The target is a DNA methyltransferase from an unclassified Weaselvirus. Its sequence is: MRVLDLYCGIGGASEGYHQAGLEVVGVELNPKCEKYYPYKFLNKDVLELDSAFLSEFDLIHASAPCQAFSLLKHRTGKQYDNLIPATRELILASGVDYIMENVEQAQSEFEDSIILCGTMFGLGANCRDGQYRQLWRHRAFETSFDVQAPTECKHVGNPVGCYGDGGGGQQTRGWKAYADEGIEAMDLPYYAPRKYVNQAIPPAYSKYLAEQWLQSK

The binder is a 93-residue helical miniprotein, which starts as: NPGGKINEEYRIALIRNIRKAIRALQAKDYDQATDYMELIMVDLSDHKHEYGTESRDYRRVSKLFDKVLKLIIENAPDEDIIAVLRQMLAIVQ

This is the structural model for those sequences.
């Protein structure tokens, strides 16, 4: 069975689908991601795809970026499309089974979504100060099939912070992950630069969702 | 499990990040504004369930931050975005 990973980045989600035994093709506008993405990579704008192309796949994954931050960073007074509704329309027009992901703050744009947390999958890192810290990394998922979170969140102590670019170590808000700590916390089996790792979802999330989807068939 | 202490640390950080986002927008420093907006988002996302982010104040602030994101996507004036950030600050101070 084949998965199309829209907005694949460096392949956090794609890796989970691969670990579930699926063939994966990624679509990503940023060509710099191709160097780190381990599967078939299409350097394209997702919104230029059509439903006929999507229909070649058995499952569509979409991690549409929080477009607000890109627009804010490049604020020029130009109008821009919100990628979440536009991507949703493209996927729904295809009629293919789907998994749509975003940060928990975007949950109001999803129907019947669930939240996954790194503690549900035992994720974390041994940080340079000698302390183990959990990865919490909450993400919302809307799926075309029935799925439940595998457990409740089990937050203990302070988490490892996988965010931003540059720096690391003890901050006012807790520990900011170094590059190696971020890769360990995400349980990513290959190298990518910290700023791209920090934007990815852990492979364990997509692996779990793929296993649930396969059971639903 | 460990409660209020971690929430208080994130409350203090949230206040600081909102103030820094406002100052960055006033200075038209959109790189810094984006950085602080990302930190606000992480705080609201990761800490919702167990450390005080389920409070009425955090729910209200989370809803206001959704409005901030919508205003940015709609290319609203910086002043409108700042006004909503000030409403968030008034809740958590």

The site spans a largely nonpolar helical patch on the target (Ala68, Phe69, Leu71, Leu72), a helix bearing Glu104 and Gln105, and loops carrying Trp136, His138, Tyr163 and Arg173. The binder lays its second helix across this surface, flanked by its first and third. All structures and outcomes described here are computed, and none rests on a binding measurement. Each design is made from and compared with the current lead, initially the starting sequence.

## Design 1: positions 30, 39, 46 and 66

Arginine in place of Tyr30, phenylalanine in place of Leu39, glutamate in place of Asp46 and serine in place of Asp66 leave predicted binding about the same. Binder Glu46 makes new hydrogen bonds to target Arg137 and His155, as Ser66 does to target Gln105. However, Arg30 brings a like charge near target Arg75, and position 39 loses its backbone hydrogen bond to target Arg173. These effects may cancel, and the changes are not kept.

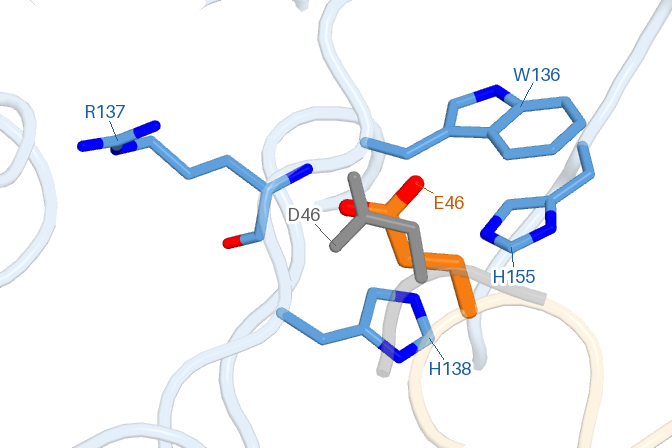
Glutamate (orange) in place of binder Asp46 (gray), with target Trp136, Arg137, His138 and His155 in blue. Dashes in these pictures mark polar contacts in a single prediction; the text counts only contacts that most of the models share.

## Design 2: position 2

Aspartate in place of Pro2 is computed to be unfavorable and is dropped. Neither residue, in the binder's opening loop, makes lasting contact with the target. The binder shifts position, but the contacts do not explain the result.

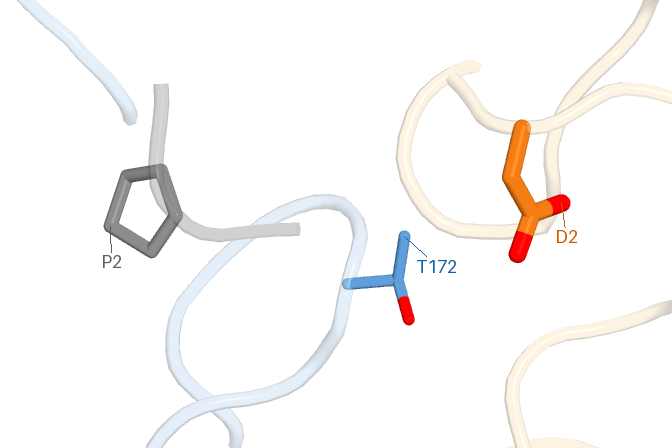
Aspartate in place of Pro2, with target Thr172 and the old binder laid onto the new pose.

## Design 3: positions 34, 39, 46 and 47

With glutamate in place of both Thr34 and Leu39, leucine in place of Asp46 and tyrosine in place of His47, the design is less likely to bind, by the model. Along the second helix, positions 34 and 46 lose hydrogen bonds to the target backbone, and position 47 leaves target Trp136 and Pro159. Glu39 pairs with target Lys176 but sits near the target's acidic Asp165. The salt bridge from binder Lys48 to target Glu104 also disappears. No single change can be blamed, and all are discarded.

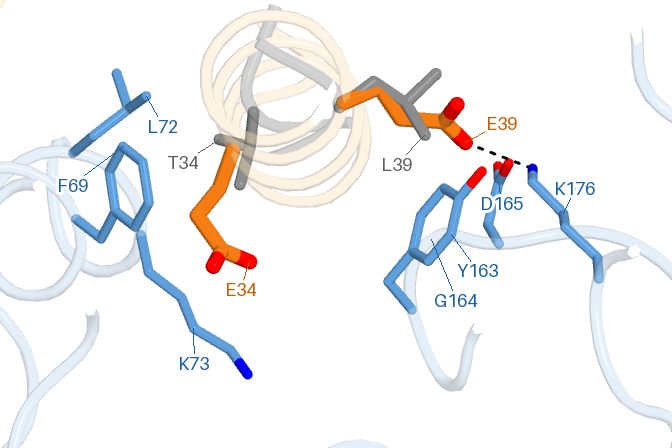
Glutamate in place of Leu39 and Thr34, with target residues including Phe69, Lys73, Tyr163, Asp165 and Lys176.

## Design 4: position 37

Isoleucine in place of Met37 is computed to be neutral, so the current lead stands. Methionine rests against target Phe69 and Leu72, whereas the shorter, branched isoleucine reaches only Phe69. Contact with Leu72 from this position appears dispensable.

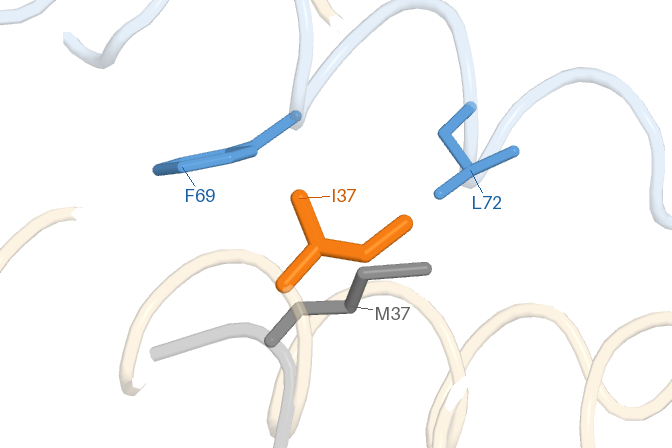
Isoleucine in place of Met37, beside target Phe69 and Leu72.

## Design 5: position 10

Glutamate in place of Tyr10 brings a predicted loss and is set aside. This first-helix tyrosine lies against target Arg173 and hydrogen-bonds to its backbone; glutamate keeps only the packing. The binder shifts, gaining some contacts but losing hydrogen bonds to target Lys73 and His138. The tyrosine may help seat the binder in a way that opposite charge alone cannot.

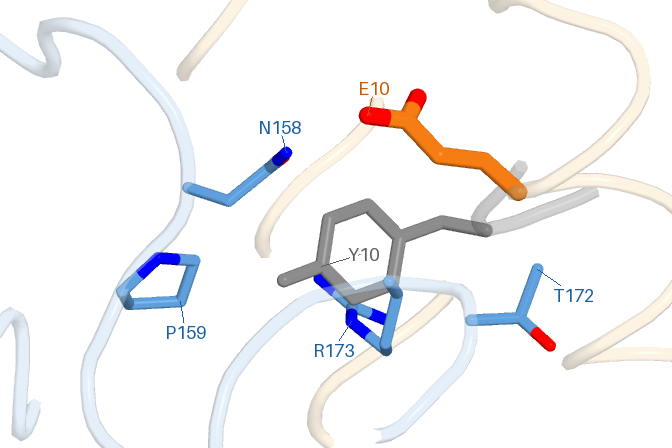
Glutamate in place of Tyr10, with target Asn158, Pro159, Thr172 and Arg173.

## Design 6: position 45

Alanine in place of Ser45 makes the design less likely to bind, by the model. Serine hydrogen-bonds with target His138, while alanine, lacking the hydroxyl, touches target Val103 instead. The binder moves, and its neighboring Asp46 and His47 lose contacts too. A small polar group seems useful in this part of the second helix, and serine stays.

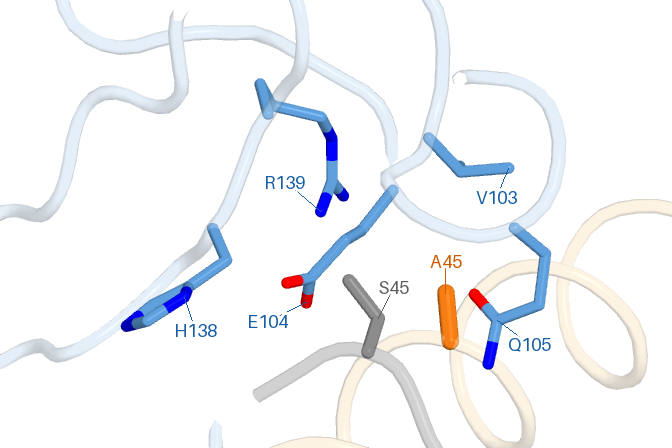
Alanine in place of Ser45, with target Val103, Glu104, Gln105, His138 and Arg139.

## Design 7: position 1

Serine in place of Asn1 makes no appreciable difference to the prediction and is not adopted. Asparagine only grazes target Val156 and serine finds no steady partner, consistent with a chain end that contributes little.

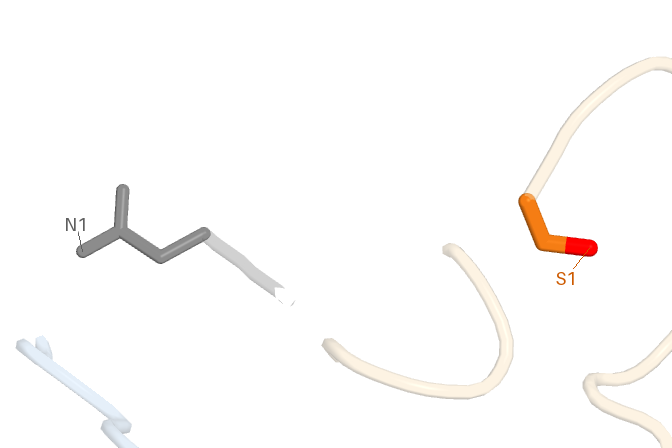
Serine in place of Asn1, with the old binder laid onto the new pose and no target residue near enough to draw.

## Design 8: position 38

Lysine in place of Glu38 yields a predicted gain, and this design becomes the current lead. Both side chains lie against target Phe69, and the only added contact is between binder Thr34 and target Lys73. Reversing the charge may suit the local electrostatics, although the contacts do not establish this.

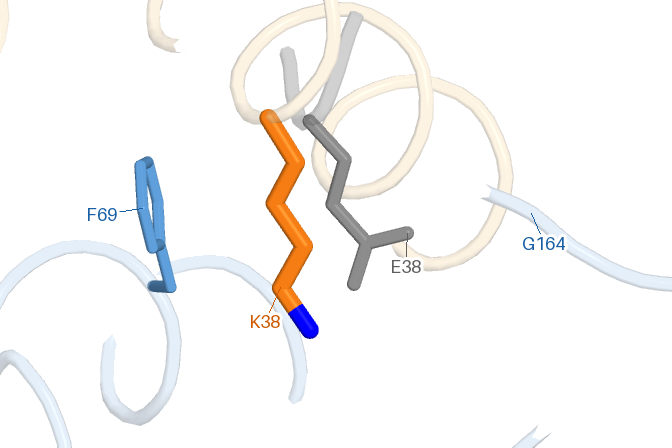
Lysine in place of Glu38, with target Phe69 and Gly164.

## Design 9: position 16

Tyrosine in place of Arg16 is computed to be favorable and joins Lys38 in the current lead. Where arginine only brushes target Thr172, tyrosine packs against it. Nearby on the first helix, Glu9 and Tyr10 gain packing with target Arg173, and Glu9 hydrogen-bonds to target Asn158. A closer fit here plausibly outweighs the contacts lost at target Trp136 and His138.

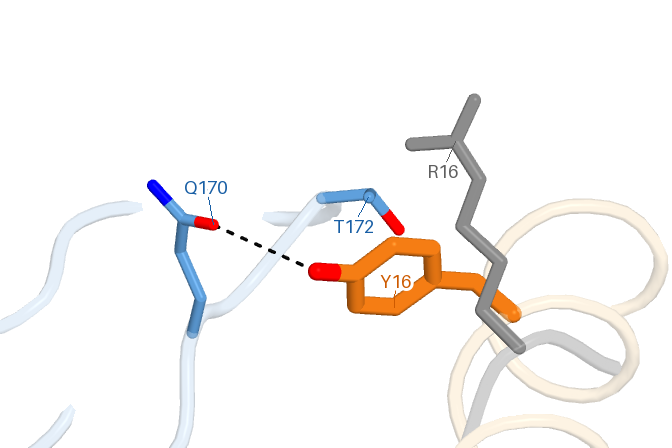
Tyrosine in place of Arg16, with target Gln170 and Thr172.

## Design 10: position 69

Valine in place of binder Leu69 gives a predicted loss. From the third helix, leucine reaches target Ala68 and Phe69, but valine scarcely meets Ala68. It is probably too short to cover this nonpolar patch, and leucine is retained.

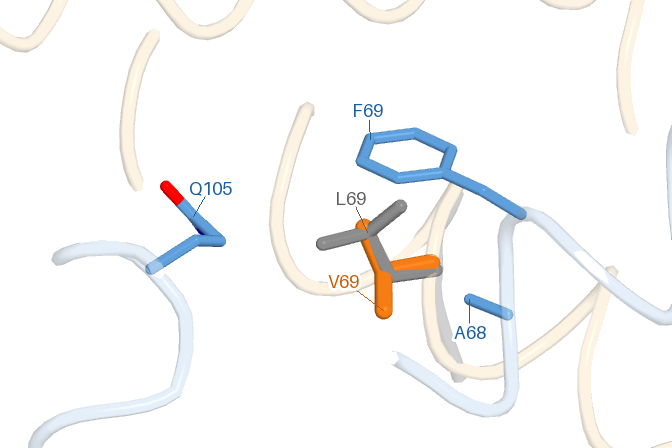
Valine in place of binder Leu69, with target Ala68, Phe69 and Gln105.

## Design 11: positions 9, 30, 37 and 76

Tyrosine in place of Glu9, glutamine in place of Tyr30, phenylalanine in place of Met37 and aspartate in place of Ala76 are together computed to be unfavorable. Position 30 loses its packing against target Arg75, position 9 moves its hydrogen bond from target Asn158 to the backbone of Arg173, and the other two keep their partners. Binder Asp46 also loses a salt bridge to target Arg173. The cause cannot be isolated, and none of the changes is carried forward.

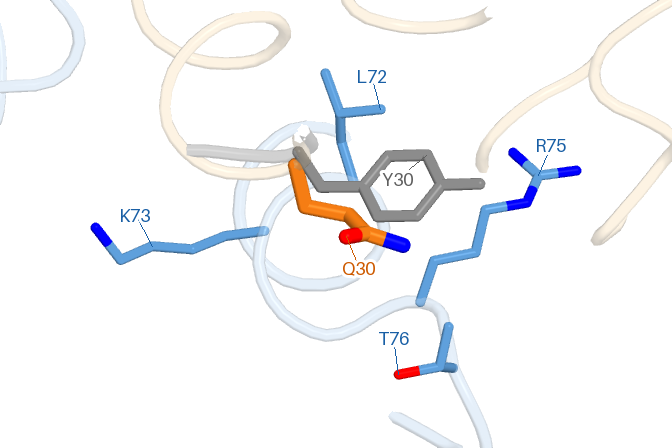
Glutamine in place of Tyr30, with target Leu72, Lys73, Arg75 and Thr76.

## Design 12: position 9

With phenylalanine in place of Glu9, the design is about as likely to bind, by the model. The ring lies against target Asn158 and Arg173, perhaps making up for glutamate's hydrogen bond to Asn158. The current lead is unchanged.

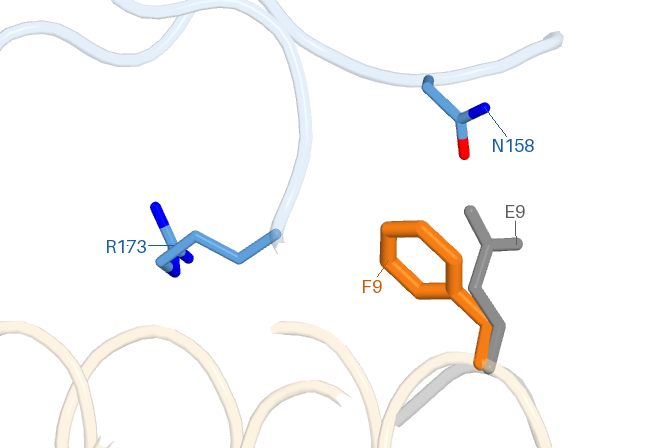
Phenylalanine in place of Glu9, beside target Asn158 and Arg173.

## Design 13: position 48

Glutamate in place of Lys48 causes a large predicted loss and is rejected. Lysine, late in the second helix, forms a salt bridge with target Glu104, so the change probably turns attraction into repulsion. The variant cannot be placed reliably on the target, leaving its contacts unknown.

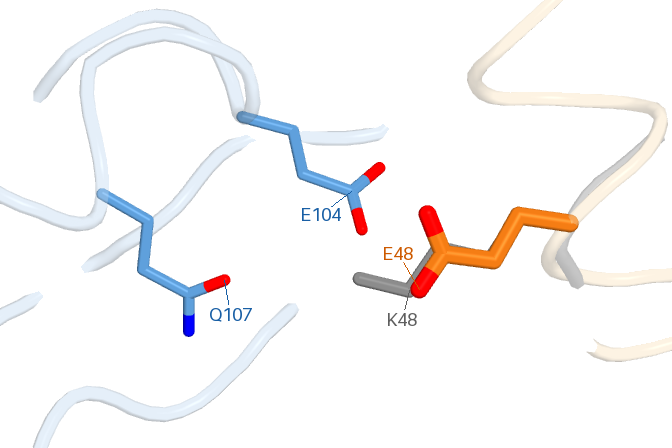
Glutamate in place of Lys48, laid onto the earlier design's pose, with target Glu104 and Gln107.

## Design 14: position 69

Phenylalanine in place of binder Leu69 is predicted to be neutral and is not kept. The larger ring retains contact with target Ala68 and Phe69 and extends to Cys66 and Gln105, but binder Met37 loses touch with target Phe69. The added bulk may merely redistribute the packing.

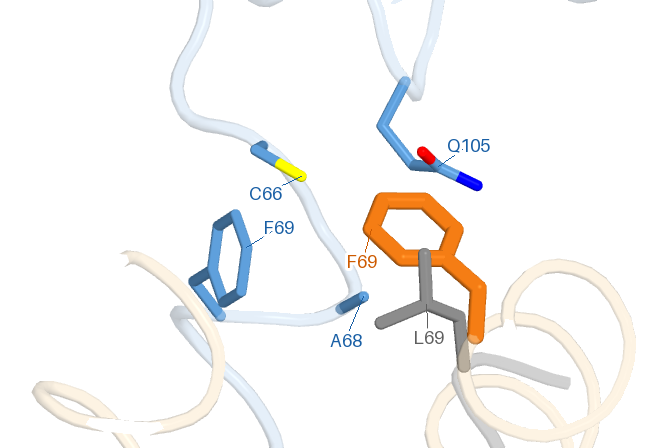
Phenylalanine in place of binder Leu69, with target Cys66, Ala68, Phe69 and Gln105.

## Design 15: positions 19, 46, 64 and 65

Lysine in place of Arg19, asparagine in place of Asp46, glycine in place of Leu64 and tyrosine in place of Phe65 produce a predicted gain, and all enter the current lead. Tyr65 settles against target Gln105, which phenylalanine only skims. Asn46 still meets target Trp136 and His138, while the salt bridge to target Arg173 passes from this position to binder Glu9 and Glu50. Positions 19 and 64 have no steady target contact before or after, and Tyr16 loses its packing against target Thr172. The benefit cannot be assigned to any one change.

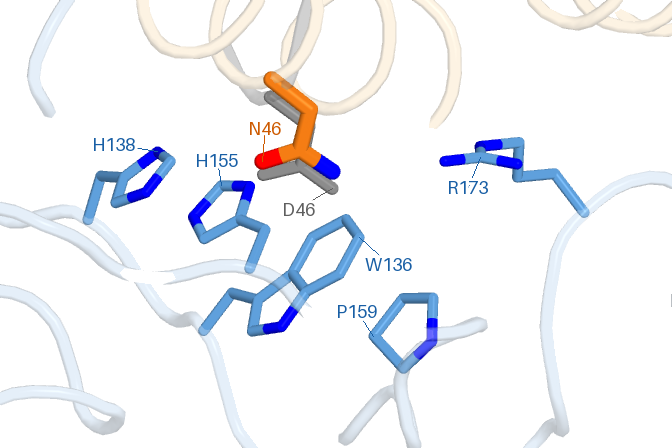
Asparagine in place of Asp46, with target Trp136, His138, His155, Pro159 and Arg173.

## The resulting binder and the target's preferences

Design 15 is the best overall, with a confidently predicted interface, and is far more likely to bind than the start, by the model. It carries Tyr16, Lys19, Lys38, Asn46, Gly64 and Tyr65, and its sequence is: NPGGKINEEYRIALIYNIKKAIRALQAKDYDQATDYMKLIMVDLSNHKHEYGTESRDYRRVSKGYDKVLKLIIENAPDEDIIAVLRQMLAIVQ

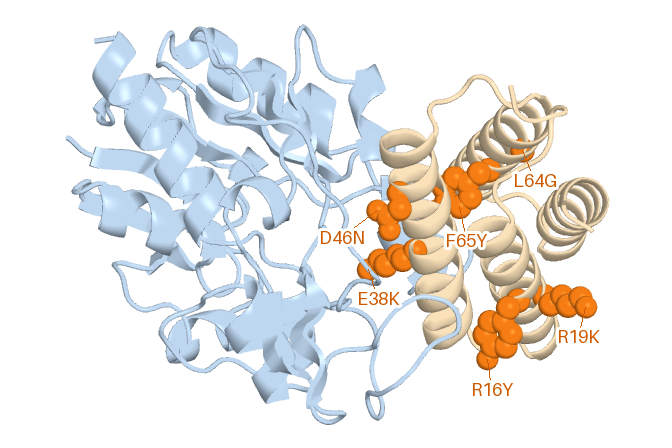
The whole final complex, with the target pale blue, the binder pale orange and side chains that differ from the start as orange spheres.

The predictions favor a binder that covers the target's Ala68 to Leu72 patch with nonpolar side chains, here Tyr30, Met37, Met41, Leu69, Ile72 and Ile73. Binder position 37 tolerates isoleucine, while position 69 appears to need at least the reach of leucine. Beside target Phe69, lysine is preferred to glutamate at position 38.

Farther along the second helix, they favor polar partners: a positive charge at 48 for target Glu104 and a hydroxyl at 45 for target His138. On the first helix they favor tyrosine at 10 and 16, near target Thr172 and Arg173, while position 9 accepts glutamate or phenylalanine. Binder Asn46 and Tyr65 are supported only in combination with Lys19 and Gly64.

Above all, the predictions argue against an acidic residue at binder position 48. They also disfavor glutamate at 10, aspartate at 2, and trimming the side chains at 45 or 69.